Mutations in an antibody Fv designed against thioredoxin

Target, thioredoxin: MAILHITKENFEKEVLQSKEPVVVDFWASWCGPCKALAPILEEVDAELAGTVKVAKINIDEEEELAAQFRVMSIPTLLLFKNGEVVNKSVGLAPKEEVVAFAKF

Starting Fv (heavy chain H: and light chain L:, each numbered sequentially): VH: QVQLVQSGAEVKKPGASVKVSCKAFGYLFDEYDIHWVRQAPGQGLEWVGWIDPESGNTNYAQKFQGRVTMTRDTSISTAYMELSRLRSDDTAVYYCARLNQFRRALDIWGQGTMVTVSS VL: DIQMTQSPSSVSASVGDRVTIACRASESVGNLLNWYQQRPGKAPQLLIYAASRLQSGVPSRFSGSGSGTDFTLTINSLQPEDFATYYCQQSYSSSLTFGGGTKLEIK

Co-folded model of the target and the binder:
Amino acid sequence: MAILHITKENFEKEVLQSKEPVVVDFWASWCGPCKALAPILEEVDAELAGTVKVAKINIDEEEELAAQFRVMSIPTLLLFKNGEVVNKSVGLAPKEEVVAFAKF
Amino acid sequence: QVQLVQSGAEVKKPGASVKVSCKAFGYLFDEYDIHWVRQAPGQGLEWVGWIDPESGNTNYAQKFQGRVTMTRDTSISTAYMELSRLRSDDTAVYYCARLNQFRRALDIWGQGTMVTVSS
Amino acid sequence: DIQMTQSPSSVSASVGDRVTIACRASESVGNLLNWYQQRPGKAPQLLIYAASRLQSGVPSRFSGSGSGTDFTLTINSLQPEDFATYYCQQSYSSSLTFGGGTKLEIK
């Protein structure tokens, strides 16, 4: 149920220290494409449960995290493996592209 | 694994230029700044400058302004530092290092490139 | 530029000792102060970031403290592998600067 909401307080524990790869969606409530991506991320989270974690960062609430990862447009997906950013996708994408992104 | 791998040692004469490469593995190269730091034999660490691989923007220590150029090729995840008009006091090990923006620290270092400037 | 002053420049200590190394910035850097360990013939390695946070894989005998202009690195129960030179470095400015280093020699 299962998509994590990330703040600066839990980012290190839930993303950087995760044993599983983490797909992090940077989004905002005013962003139309972000709203279209949300149900896709729910499907990806369900399909990849146990293999890849899906997490979200609201950029209006976490301006510092967004700046630290150079998020300049939304939605932006970052893939973290062993605490490192290894892949980046900007903009709305269909489910199969998000799954491929998550498995990179 | 995450690592930075640098080009091999160089021997140069005064007045020449040297270009050192730094190739990134295991992470998204464009996401992290690359810093260059040098260390003369028996001396401390001296910051040379940084490059943002995404934009190509640079910032150089004043001491090196006008003699150093930092570039990158994002297609092969490689940063470069070129130092011109070499002098004997440019003899040093040159390191590239990745800035982790979240930690604001140089968390991954290359193995270093020895540059020797002698007549 | 923000000048970083380390003291002492060298220290000799025995295995098991507690060693303290000081770093002072010429102006406030908040908590944006890092410590690096450099073993002979090797590249530096990140030890502590944000003044007091241990980098992954760093033994808990290392600790950092301080804020503003005055910072301390402490090594509790010194081990033979801790023979190295230690550098502080501020990341408050986009132009980074390092302390002059502290060489730790084990008796």

The structures and binding effects described here were predicted by a model, and none was measured in an experiment.

1. The mutation H:Y27R replaced a CDR-H1 tyrosine that lightly touched target E84, V85 and V86. What it produced, in the prediction, was much weaker binding than that of the starting design, which remained the baseline. The variant could not be placed reliably on the target. Although arginine might have paired with target E84, the aromatic ring may have been needed to support the loop's shape.

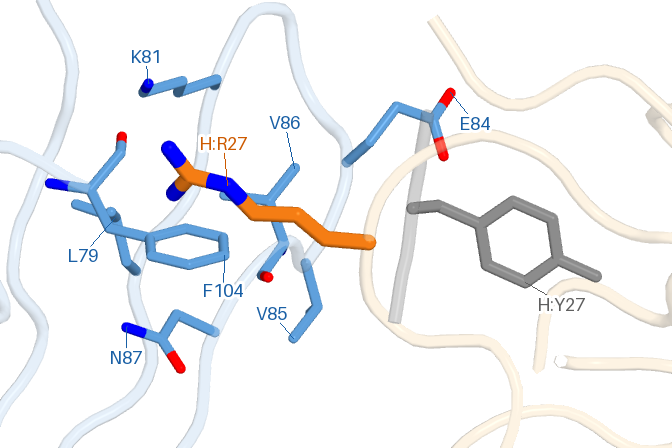
H:Y27R laid onto the baseline pose near target E84, V85 and V86, with the old side chain gray, the new one orange and target residues blue. Throughout, dashed lines are the polar contacts of just the one model drawn; the text counts only contacts that most of the models share.

2. In CDR-H3, H:R103H changed an arginine that grazed target E12 and L16. Compared with the baseline, it was predicted to reduce affinity sharply, and it was dropped. No dependable binding geometry emerged. Histidine is shorter and mostly uncharged, so it may have given up a longer-range attraction to the acidic target E12.

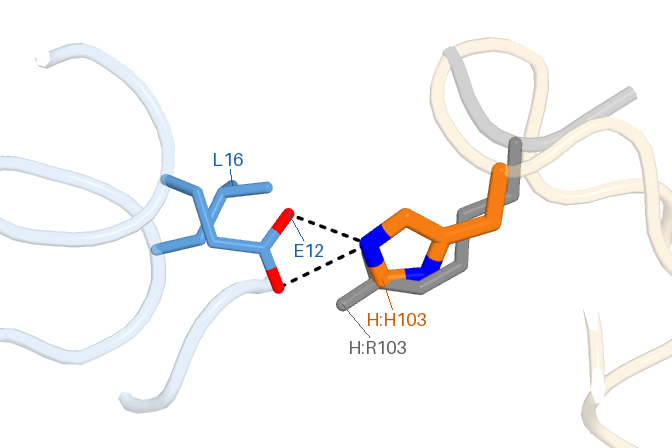
H:R103H beside target E12 and L16.

3. H:L28W enlarged a CDR-H1 leucine that lay against the target strand at V85, V86 and N87 and shared a backbone-to-backbone hydrogen bond with target V85. Under this mutation, predicted affinity moved far downward, and leucine stayed. The model found no convincing pose. Tryptophan is also hydrophobic, but its bulk may have kept the two backbones from coming close enough to bond.

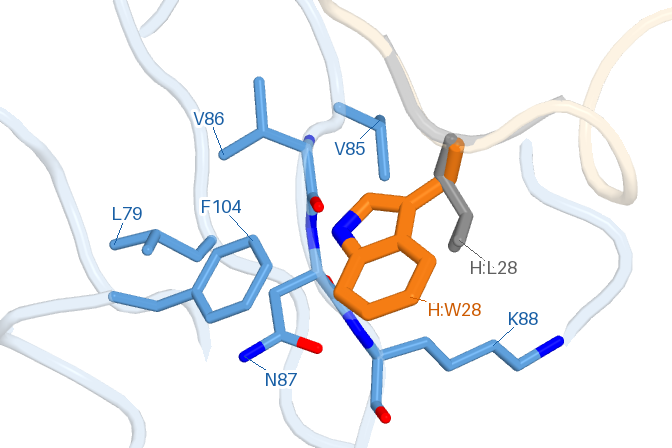
H:L28W overlaid on the baseline pose, with target V85, V86, N87 and K88.

4. H:F102Y added a hydroxyl to the CDR-H3 ring that rested against the target's helical residues F11, L16, L65, Q68 and F69. Assessed against the target, the variant showed a predicted gain in affinity and became the baseline. Tyrosine kept all of that packing except the contact with target Q68. The ring evidently still suited this largely hydrophobic patch, but no new hydrogen bond appeared to explain the gain.

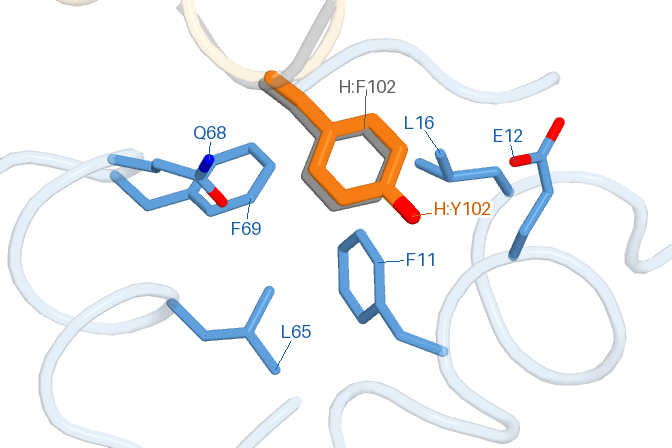
H:F102Y among target F11, E12, L16, L65, Q68 and F69.

5. This trial paired H:D30E in CDR-H1 with H:Q101P in CDR-H3. The aspartate had brushed target R70, and the glutamine target Q68 and R70. Together the mutations produced tighter predicted binding, and both were carried forward. H:E30 had no stable contact, while H:P101 packed against target F69, which H:Y102 stopped doing. Elsewhere, H:E31 gained packing on target K88, H:Y32 a hydrogen bond to target E84, and H:E54 a salt bridge to target K88. Proline may have stiffened its loop in a useful shape, but neither mutation was tested alone.

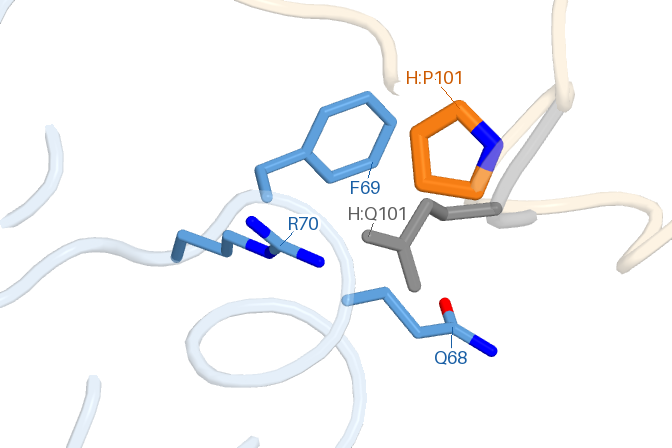
H:Q101P beside target Q68, F69 and R70.

6. H:Y102L put a branched aliphatic side chain in place of the ring that packed against target F11, L16 and L65. Relative to the baseline, it was predicted to reduce affinity greatly, so tyrosine was retained. The variant's position on the target was uncertain. Hydrophobicity alone seemed insufficient here, perhaps because leucine lacks the reach and flat face of an aromatic ring.

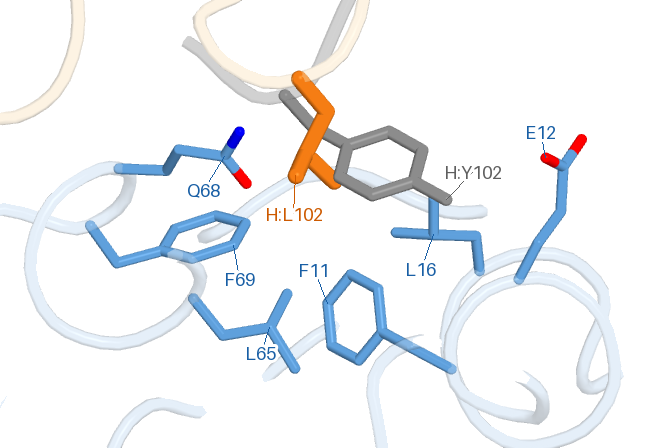
H:Y102L with target F11, L16, L65 and F69.

7. H:R104K exchanged one positive residue for another at a CDR-H3 position with no persistent target contact. Under this mutation, computed affinity hardly moved, and the baseline kept arginine. Lysine likewise made no lasting contact, and H:E31 lost its packing on target K88 at little apparent cost. Either long, basic side chain appeared acceptable.

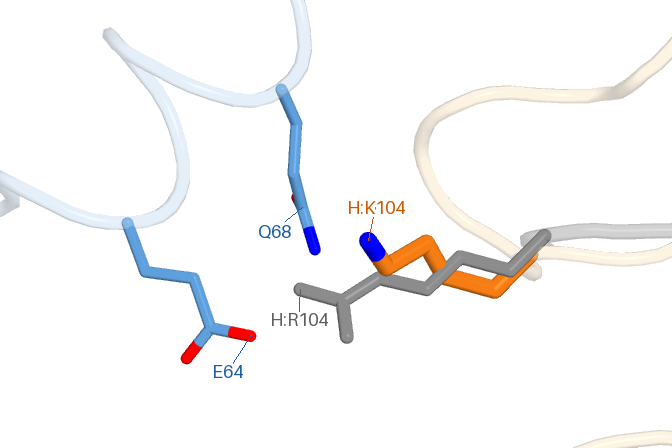
H:R104K shown with target E64 and Q68.

8. H:R104G removed the side chain of the same arginine, which had no steady partner on the target. The variant registered a large loss in predicted affinity and was set aside. It gave no trustworthy pose, and direct contacts did not explain the loss. Glycine may have made CDR-H3 too flexible, or removed a useful charge that lysine had preserved.

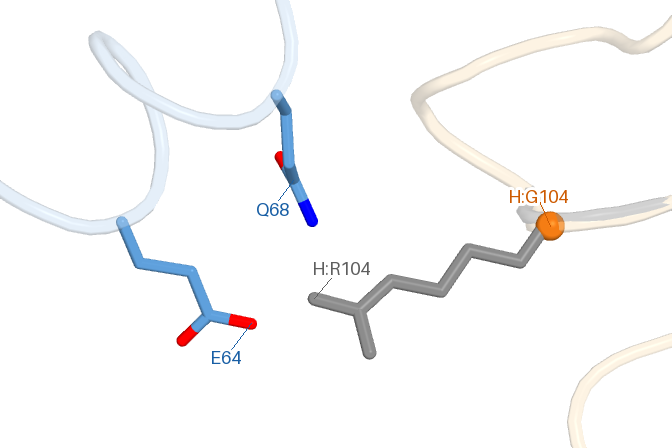
H:R104G laid onto the baseline pose, with target E64 and Q68.

9. H:L28S and H:R104H were made together. The leucine held its backbone hydrogen bond to target V85 and by now packed along target V85 through K88, while the arginine had no regular contact. What the pair produced was far weaker modelled binding, and neither was kept. The complex could not be modelled with confidence. Serine would offer little hydrophobic surface and histidine little positive charge, so either could have been responsible.

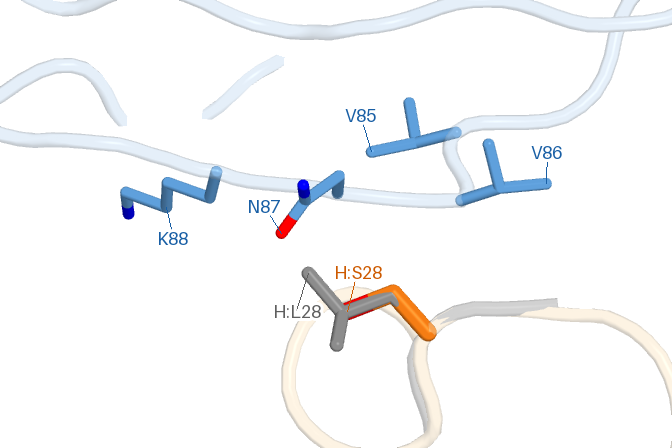
H:L28S overlaid on the baseline pose along target V85, V86, N87 and K88.

10. H:L28I and H:Y102Q altered both the leucine lying along target V85 through K88 and the tyrosine against target F11, L16 and L65. Compared with the baseline, the combination was predicted to reduce affinity severely and was discarded. No reliable arrangement was found. Glutamine probably suited the hydrophobic patch poorly, and isoleucine's branching next to the backbone may have disturbed the strand contact, but their effects could not be separated.

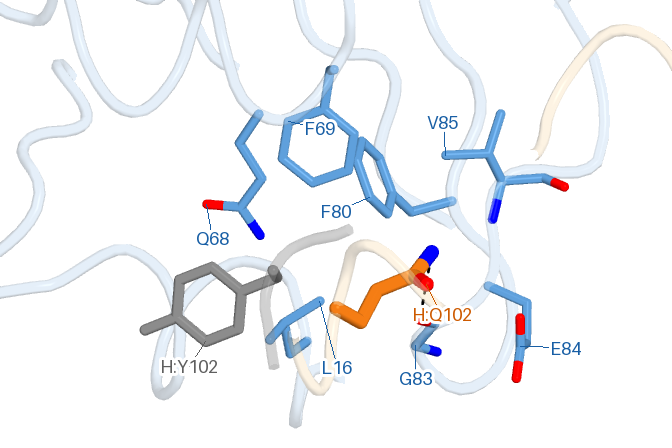
H:Y102Q with target L16, Q68, F69, F80 and V85.

11. H:Y102K placed a flexible, charged chain where the ring met target F11, L16 and L65. Under it, expected affinity fell steeply, and the baseline stood. The model did not settle on a credible pose. Burying a charge among nonpolar residues is costly, and together with the leucine result this suggested that the patch preferred an aromatic ring.

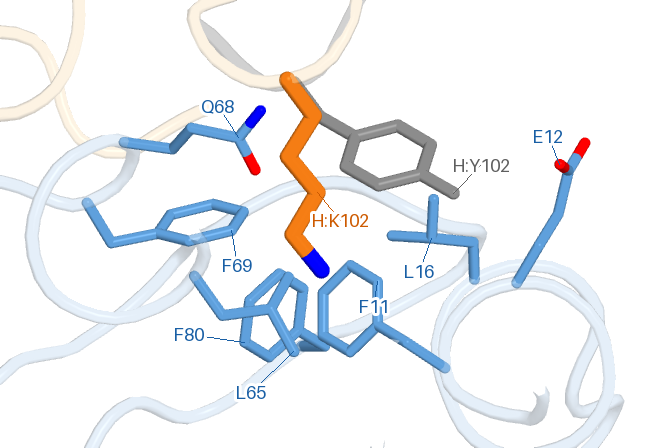
H:Y102K laid onto the baseline pose among target F11, L16, L65 and F69.

12. H:Y32L was combined with H:Y102F. In CDR-H1, H:Y32 had hydrogen-bonded to target E84 and the backbone of target V85, also packing on that valine, while H:Y102 had covered target F11, L16 and L65. Evaluated against the target, the variant showed a large predicted loss in affinity, and both tyrosines stayed. H:L32 made no consistent contact, whereas H:F102 kept the ring's packing and added target E12, and H:P101 added target Q68. The lost H:Y32 bonds were a plausible cause, although undoing the gain of trial 4 probably contributed too.

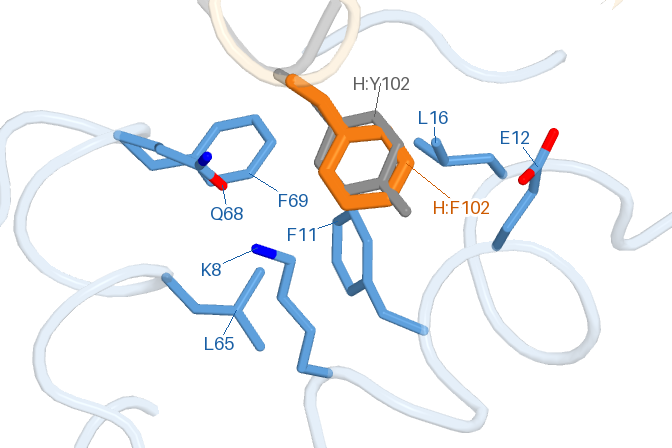
H:Y102F among target F11, E12, L16 and L65.

13. H:E54R reversed the charge of a CDR-H2 glutamate that formed a salt bridge with target K88. It produced much weaker computed binding and was not adopted. The arginine sat close to target R70 and K88, both positive like itself. Repulsion and the missing salt bridge likely outweighed the packing that H:Y102 regained on target F69.

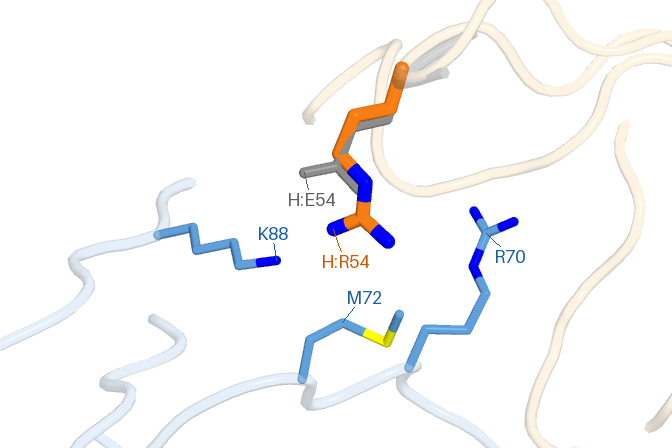
H:E54R near target R70, M72 and K88.

14. H:L28V shortened the leucine that ran along target V85 through K88 and bonded to the backbone of target V85. Against the baseline, it was predicted to reduce affinity heavily, and leucine remained. Its placement was too uncertain to read contacts from. With both larger tryptophan and smaller valine faring badly alone, the position appeared to depend on size and shape as well as hydrophobicity.

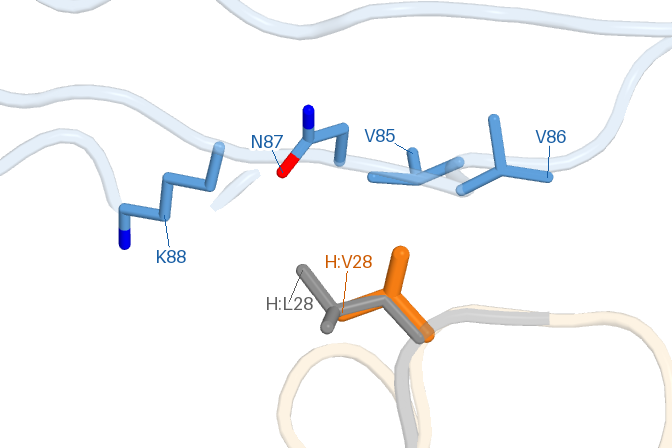
H:L28V overlaid on the baseline pose beside target V85, V86, N87 and K88.

15. H:E31S put a small, neutral residue in place of a CDR-H1 glutamate that packed against target V85 and K88 and formed a salt bridge with the latter. Under this mutation, predicted affinity moved upward, and the variant became the baseline. Serine kept only the packing on target V85, so the contacts alone did not explain the gain. Possibly H:E54 already satisfied target K88, and a second glutamate cost more to strip of water than its salt bridge returned.

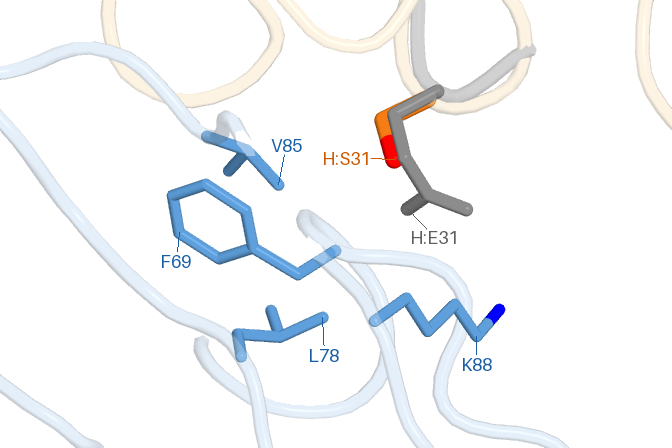
H:E31S with target F69, L78, V85 and K88.

16. In the light-chain framework, L:Y49W enlarged a tyrosine that had hydrogen-bonded to target E12 in the starting design but only skimmed it in the baseline. The variant showed a gain in modelled affinity and was carried forward. Tryptophan also made only glancing contact with target E12, leaving the reason unclear. The larger ring may have helped support the neighboring binder loops.

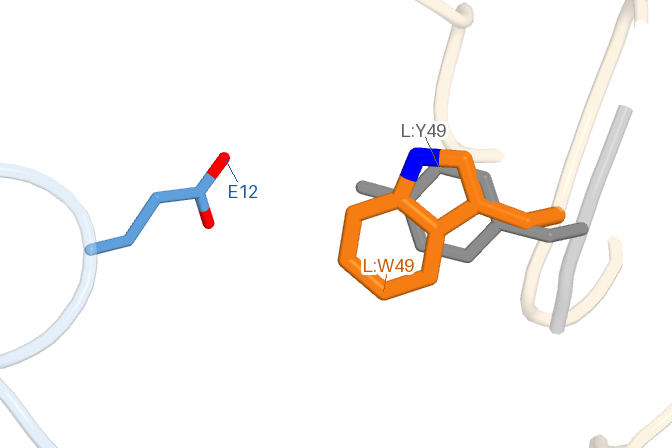
L:Y49W beside target E12.

17. H:L28W and H:E30Y brought two aromatic residues into CDR-H1. The leucine had packed along target V85 through K88 with its backbone bond intact, and the glutamate had just reached target R70. What they produced was far weaker predicted binding, leaving the baseline unchanged. No well-defined complex emerged. H:L28W had been very damaging alone in trial 3 and could have accounted for this loss, so little could be inferred about H:E30Y.

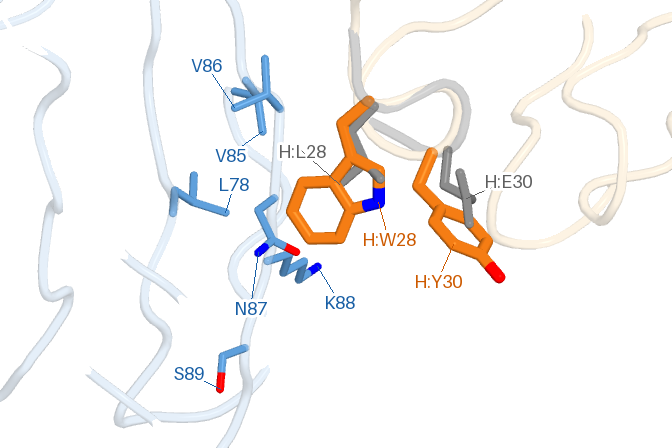
H:L28W and H:E30Y laid onto the baseline pose near target V85, V86, N87 and K88.

The best design overall carried H:D30E, H:E31S, H:Q101P, H:F102Y and L:Y49W. It was predicted to bind far better than the starting design, and its interface was modelled with confidence.

Final sequence: VH: QVQLVQSGAEVKKPGASVKVSCKAFGYLFESYDIHWVRQAPGQGLEWVGWIDPESGNTNYAQKFQGRVTMTRDTSISTAYMELSRLRSDDTAVYYCARLNPYRRALDIWGQGTMVTVSS VL: DIQMTQSPSSVSASVGDRVTIACRASESVGNLLNWYQQRPGKAPQLLIWAASRLQSGVPSRFSGSGSGTDFTLTINSLQPEDFATYYCQQSYSSSLTFGGGTKLEIK

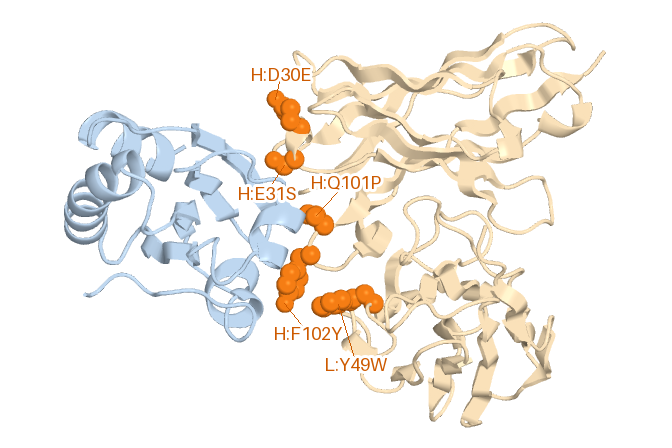
The whole final complex, with the target pale blue, the binder pale orange and the side chains that differ from the start as orange spheres.

On the target's helices, the predictions favored an aromatic ring against F11, L16 and L65, with H:Y102 preferred over phenylalanine. Beside it, H:P101 covered target F69, though its benefit was seen only together with H:E30. Along the target's strand, they favored leucine at H:28 for packing and a backbone hydrogen bond, a small serine at H:31, and a tyrosine at H:32 able to bond with target E84 and V85.

Around these contacts, the preferred design largely matched the target's charges. Acidic H:D33 and H:D52 met target R70, and H:E54 met target K88, while basic H:R98 paired with target E84 and L:R53 with target E12. Of these, only H:E54 was tested by mutation. The predictions also favored several residues with little direct contact: H:Y27, H:R103, L:W49, and arginine or lysine at H:104.

The changes to avoid, according to the predictions, were resizing H:L28, replacing the ring at H:102 with an aliphatic or charged chain, putting positive charge at H:54 near target R70 and K88, and introducing glycine at H:104.